Target, the IGFBP N-terminal domain of rat serine protease HTR4: VSLPCPDACDPTRCPPLPSCSAGSALVPDRCGCCQVCAAVEGQECGGARGRPCVPGLRCGAPFSREPSGRAWLGTCGCA

Starting antibody Fv: VH: EVQLQQSGAELVKPGASVKLSCTASGFLIWAYQIHWVKQRPEKGLEWIGRIVPLWDIAKYDPKFQDKATITADTSSNTAYLQLSSLTSEDTAVYYCAGQEHLYIQYWGQGTTLTVSS VL: DIQMTQSPASLSASVGETVTITCRASGNIGKLLAWYQQKQGKSPQLLVYNANKLADGVPSRFSGSGSGTQYSLKINSLQPEDFGSYYCQHYRTLPWTFGGGTKLEIK

The site was mostly loops and short strands. VH lay across the target's V27–G32 stretch and the nearby P52 and P55, while VL reached D7–P11. Numbering is sequential along each chain, and residues without a VH or VL label belong to the target. All structures and binding effects here are computed, not measured, and may be mistaken.

## Variant 1

VH L54F + VL R92E was predicted to weaken binding. In the parent, VH L54 in CDR-H2 rested against V27 and P52, and VL R92 in CDR-L3 made a backbone hydrogen bond with C9. The variant could not be placed reliably, so the added bulk and the charge reversal both remained suspects.

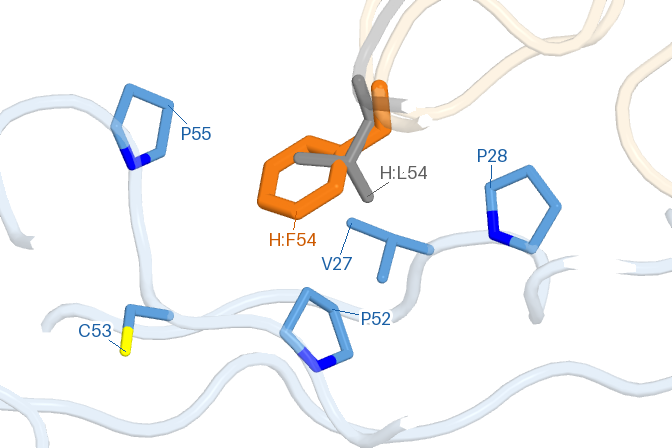
VH L54F near V27, P52 and P55, with the old side chain gray, the new one orange and target residues blue. Only one of the repeated predictions is pictured each time, with dashes for its possible hydrogen bonds; the text follows the consensus of the predictions, so the two can differ.

## Variant 2

VH K59L + VL L32I underperformed in silico. VH K59 had no lasting contact with the target, whereas VL L32 in CDR-L1 leaned on P11. Without a dependable model of the new complex, neither substitution could be singled out.

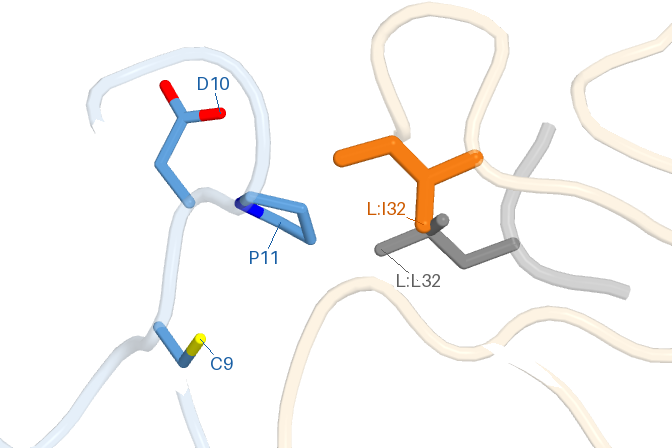
VL L32I beside C9, D10 and P11.

## Variant 3

VH W55Y + Q99K was predicted to bind more weakly. VH W55 had hydrogen-bonded to the P28 backbone and covered D29, R30, G50 and P52, while VH Q99 only grazed G32. Tyrosine's smaller ring may fill that space less well, but the binding mode was uncertain and the lysine could also have contributed.

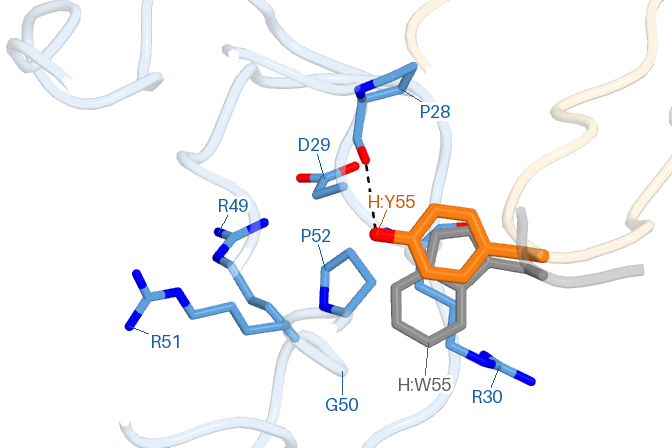
VH W55Y among P28, D29, R30, G50 and P52.

## Variant 4

VH L54I was predicted to bind far more tightly and became the parent. Isoleucine kept leucine's contacts with V27 and P52 and added P55. Elsewhere, VH W30 traded A38 for A25, and VH H101 met Q35. The two side chains are isomers, so the gain probably came from shape, with a branch nearer the backbone fitting this nonpolar patch better.

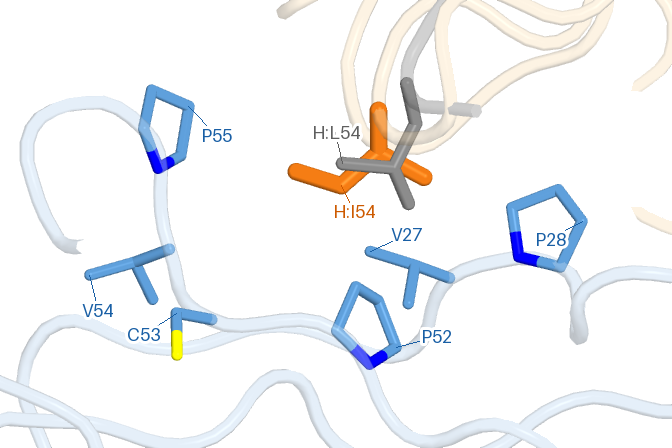
VH L54I with V27, P52 and P55.

## Variant 5

VH Q33W + R50L was predicted to be very harmful. VH Q33 in CDR-H1 had sat against P28 and G32 and hydrogen-bonded to the G32 backbone, and VH R50 now only brushed C31 and G32. No trustworthy pose emerged. Two hydrophobic replacements may have suited this exposed backbone poorly.

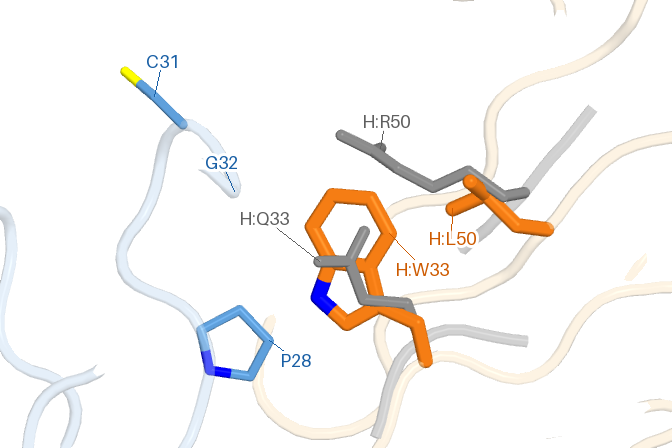
VH Q33W + R50L facing P28, C31 and G32.

## Variant 6

VH I57R was predicted to weaken binding. Isoleucine had packed against R30. Arginine instead hydrogen-bonded to its backbone, and VH Q33 lost its packing with G32. The new bond apparently did not repay the lost nonpolar contact, and bringing two positive charges together may have added a cost.

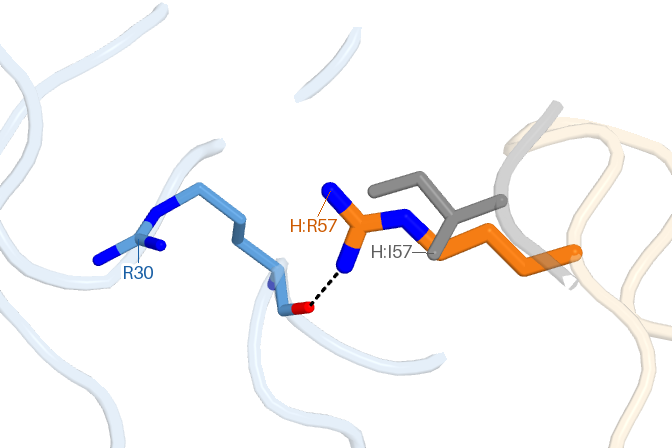
VH I57R next to R30.

## Variant 7

VH W30R underperformed badly in silico. The CDR-H1 tryptophan had spanned A25, V27, V54 and P55, of which arginine kept only P55. D7 gained a salt bridge with VH K59 and backbone hydrogen bonds with VL T93 and L94, but these seemingly could not replace a broad ring on a hydrophobic surface.

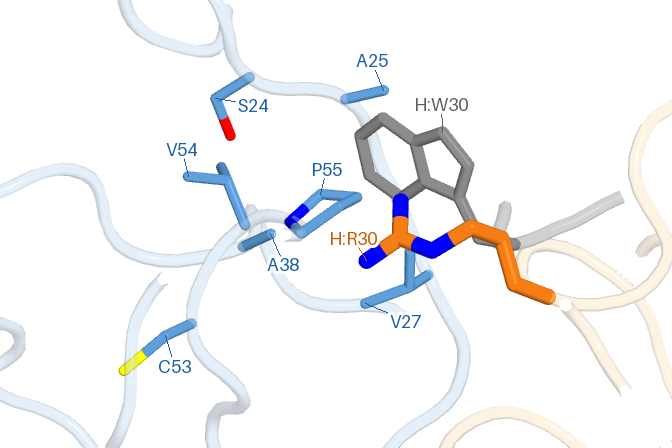
VH W30R by A25, V27, V54 and P55.

## Variant 8

VH W55P + VL L32I was predicted to bind much more weakly, and its placement was unresolved. Proline has neither the ring area nor the hydrogen-bond donor that VH W55 offered to P28–R30 and G50–P52, and it constrains the loop. That seemed the likelier cause, although VL L32, next to P11, changed too.

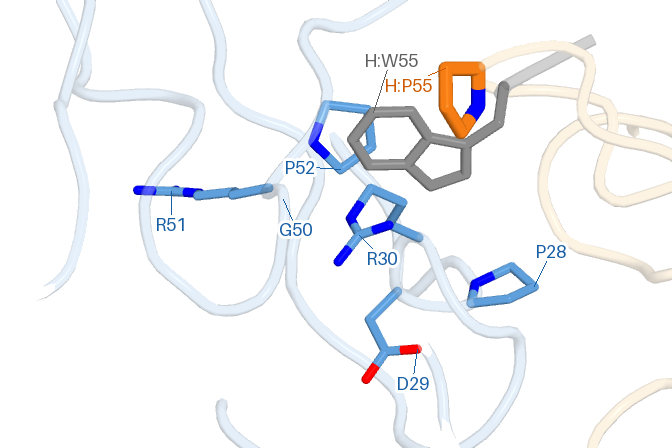
VH W55P amid P28–R30 and G50–P52.

## Variant 9

VL L32M was predicted to be harmless but brought no gain, so the parent stayed. Methionine lay against P11 as leucine had, while VH Q33 lost its packing with G32. A flexible nonpolar chain apparently served about as well as a branched one.

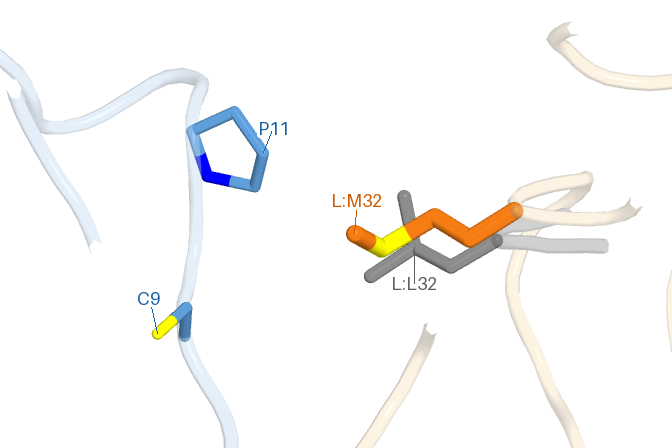
VL L32M alongside C9 and P11.

## Variant 10

VH R50I was predicted to weaken binding sharply. Arginine had made only glancing contact with C31 and G32, and isoleucine made no steady contact. However, VH Q33 also lost both its hydrogen bond and its packing with G32, and VH H101 left Q35. The arginine may therefore have mattered mainly by holding its neighbors in place.

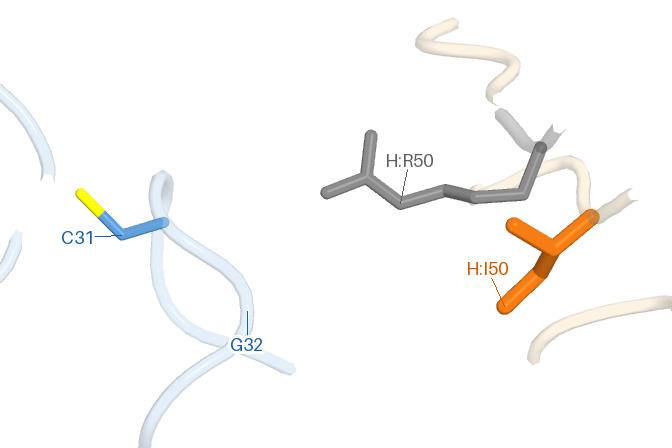
VH R50I opposite C31 and G32.

## Variant 11

VH W30K was predicted to be very harmful, and no credible complex was obtained. Like arginine, lysine offered a thin, charged chain to the A25, V27, V54 and P55 patch. The two results suggested that this surface needed tryptophan's wide nonpolar face.

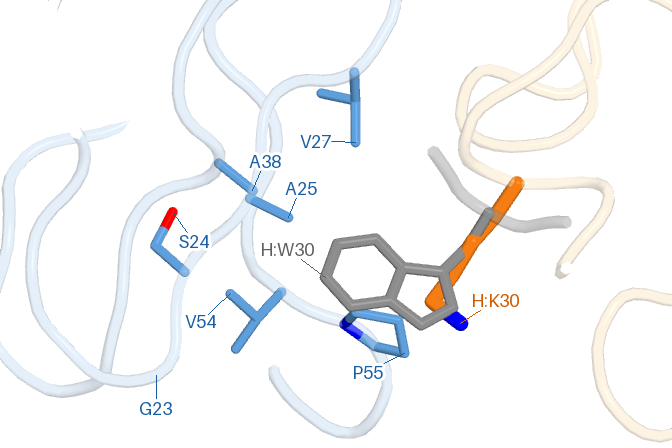
VH W30K near A25, V27, V54 and P55.

## Variant 12

VH I54W fell far short of the parent in silico. Isoleucine had nestled among V27, P52 and P55, whereas the tryptophan variant had no well-defined pose. Being hydrophobic was evidently not enough, and the ring was probably too large.

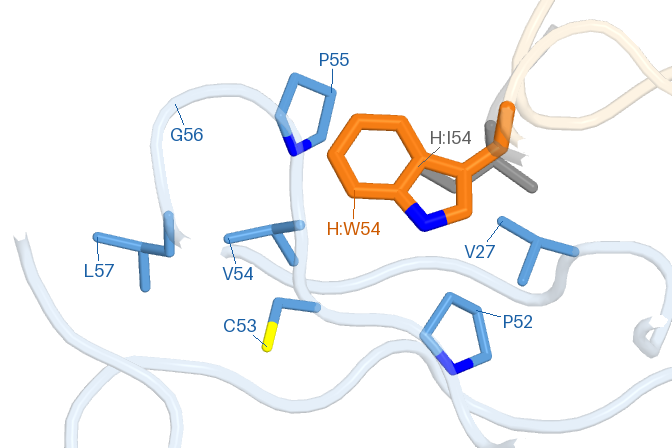
VH I54W with V27, P52 and P55.

## Variant 13

VH Y32F + VL L32T was predicted to leave binding about unchanged and was not kept. Phenylalanine skimmed P28 just as tyrosine had, while threonine gave up the P11 contact. VL R92 exchanged its hydrogen bond to C9 for packing with A8, and VH Q33 stopped packing against G32. Unless the changes offset each other, these contacts contributed little.

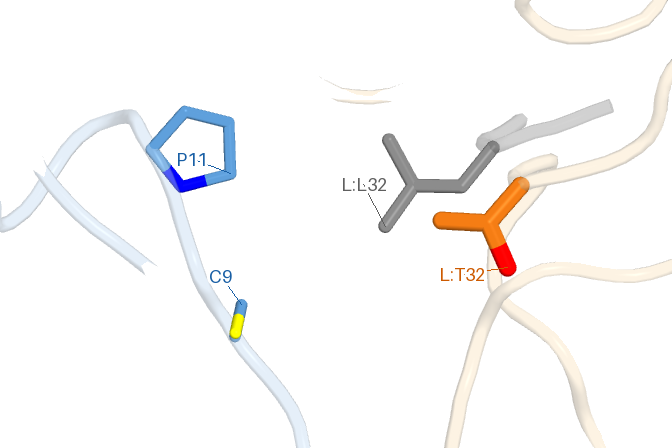
VL L32T beside C9 and P11.

## Variant 14

VH V52P + I54R was predicted to bind far more weakly. VH V52 had touched P28, and VH I54 had filled the V27, P52 and P55 patch. Proline could have distorted CDR-H2, and arginine put a charge at a nonpolar spot, but the model was too uncertain to separate the two.

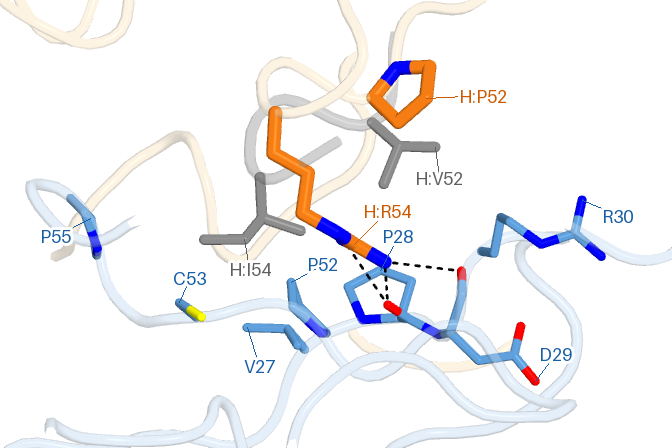
VH V52P + I54R near V27, P28, P52 and P55.

## Variant 15

VH I54R alone was predicted to weaken binding greatly, again without a reliable pose. The arginine was thus enough for a large loss, leaving the proline's effect unknown. A long, charged chain was presumably a poor match for the valine and prolines around VH I54.

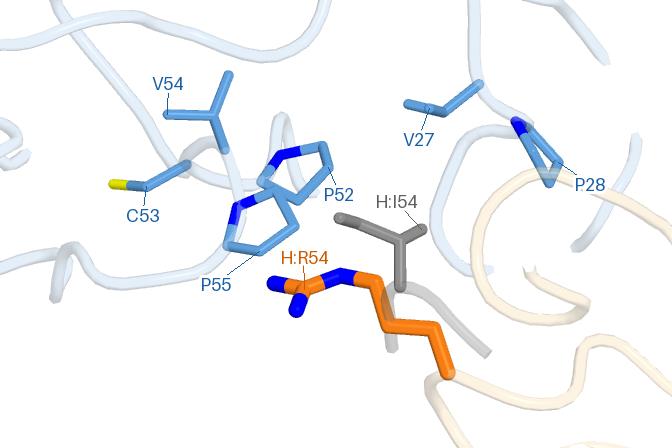
VH I54R by V27, P52 and P55.

## Variant 16

VH V52L + E100Y outperformed the parent in silico, and both substitutions were kept. Leucine held valine's contact with P28 and also reached R30 and G32. In CDR-H3, VH E100 had made a backbone hydrogen bond to Q35, whereas tyrosine only lightly touched L26 and Q35. Fuller packing by leucine was a plausible cause, but removing the negative charge could also have helped, and neither was tested alone.

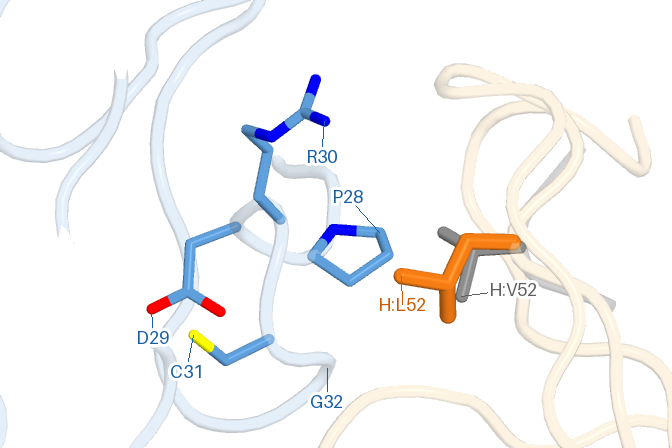
VH V52L against P28, R30 and G32.

The best design overall carried VH V52L + L54I + E100Y: VH: EVQLQQSGAELVKPGASVKLSCTASGFLIWAYQIHWVKQRPEKGLEWIGRILPIWDIAKYDPKFQDKATITADTSSNTAYLQLSSLTSEDTAVYYCAGQYHLYIQYWGQGTTLTVSS VL: DIQMTQSPASLSASVGETVTITCRASGNIGKLLAWYQQKQGKSPQLLVYNANKLADGVPSRFSGSGSGTQYSLKINSLQPEDFGSYYCQHYRTLPWTFGGGTKLEIK

It was predicted to bind far more tightly than the starting Fv, with moderate confidence in the modelled interface.

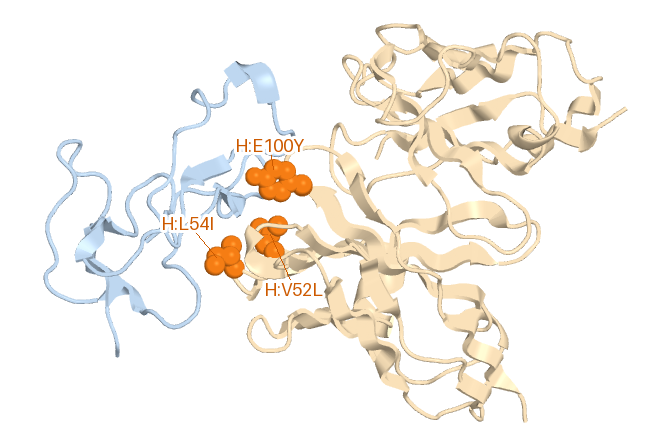
The final complex, with the target pale blue, the binder pale orange and side chains that differ from the start as orange spheres.

The predictions favored close nonpolar packing on the surface formed by A25, V27, P28, P52, V54 and P55. That meant the broad tryptophan at VH 30 and a compact isoleucine at VH 54, the clearest single gain. Leucine at VH 52 and tyrosine at VH 100 were favored as a pair, and isoleucine at VH 57 suited R30 better than arginine did.

The target's exposed backbone appeared to want polar partners: VH Q33 at G32, probably supported by VH R50, and VH W55, which combined hydrogen bonding with extensive packing. VH Q33 and W55 were only replaced in pairs with other substitutions, so the case for them was less direct. VL 32 was more forgiving, accepting methionine and, alongside VH Y32F, threonine.

The predictions argued against positively charged replacements at VH 30, 54 and 57, a large ring at VH 54, and a hydrophobic replacement for VH R50. Where a variant gained polar bonds but gave up nonpolar packing, the predictions favored the packing.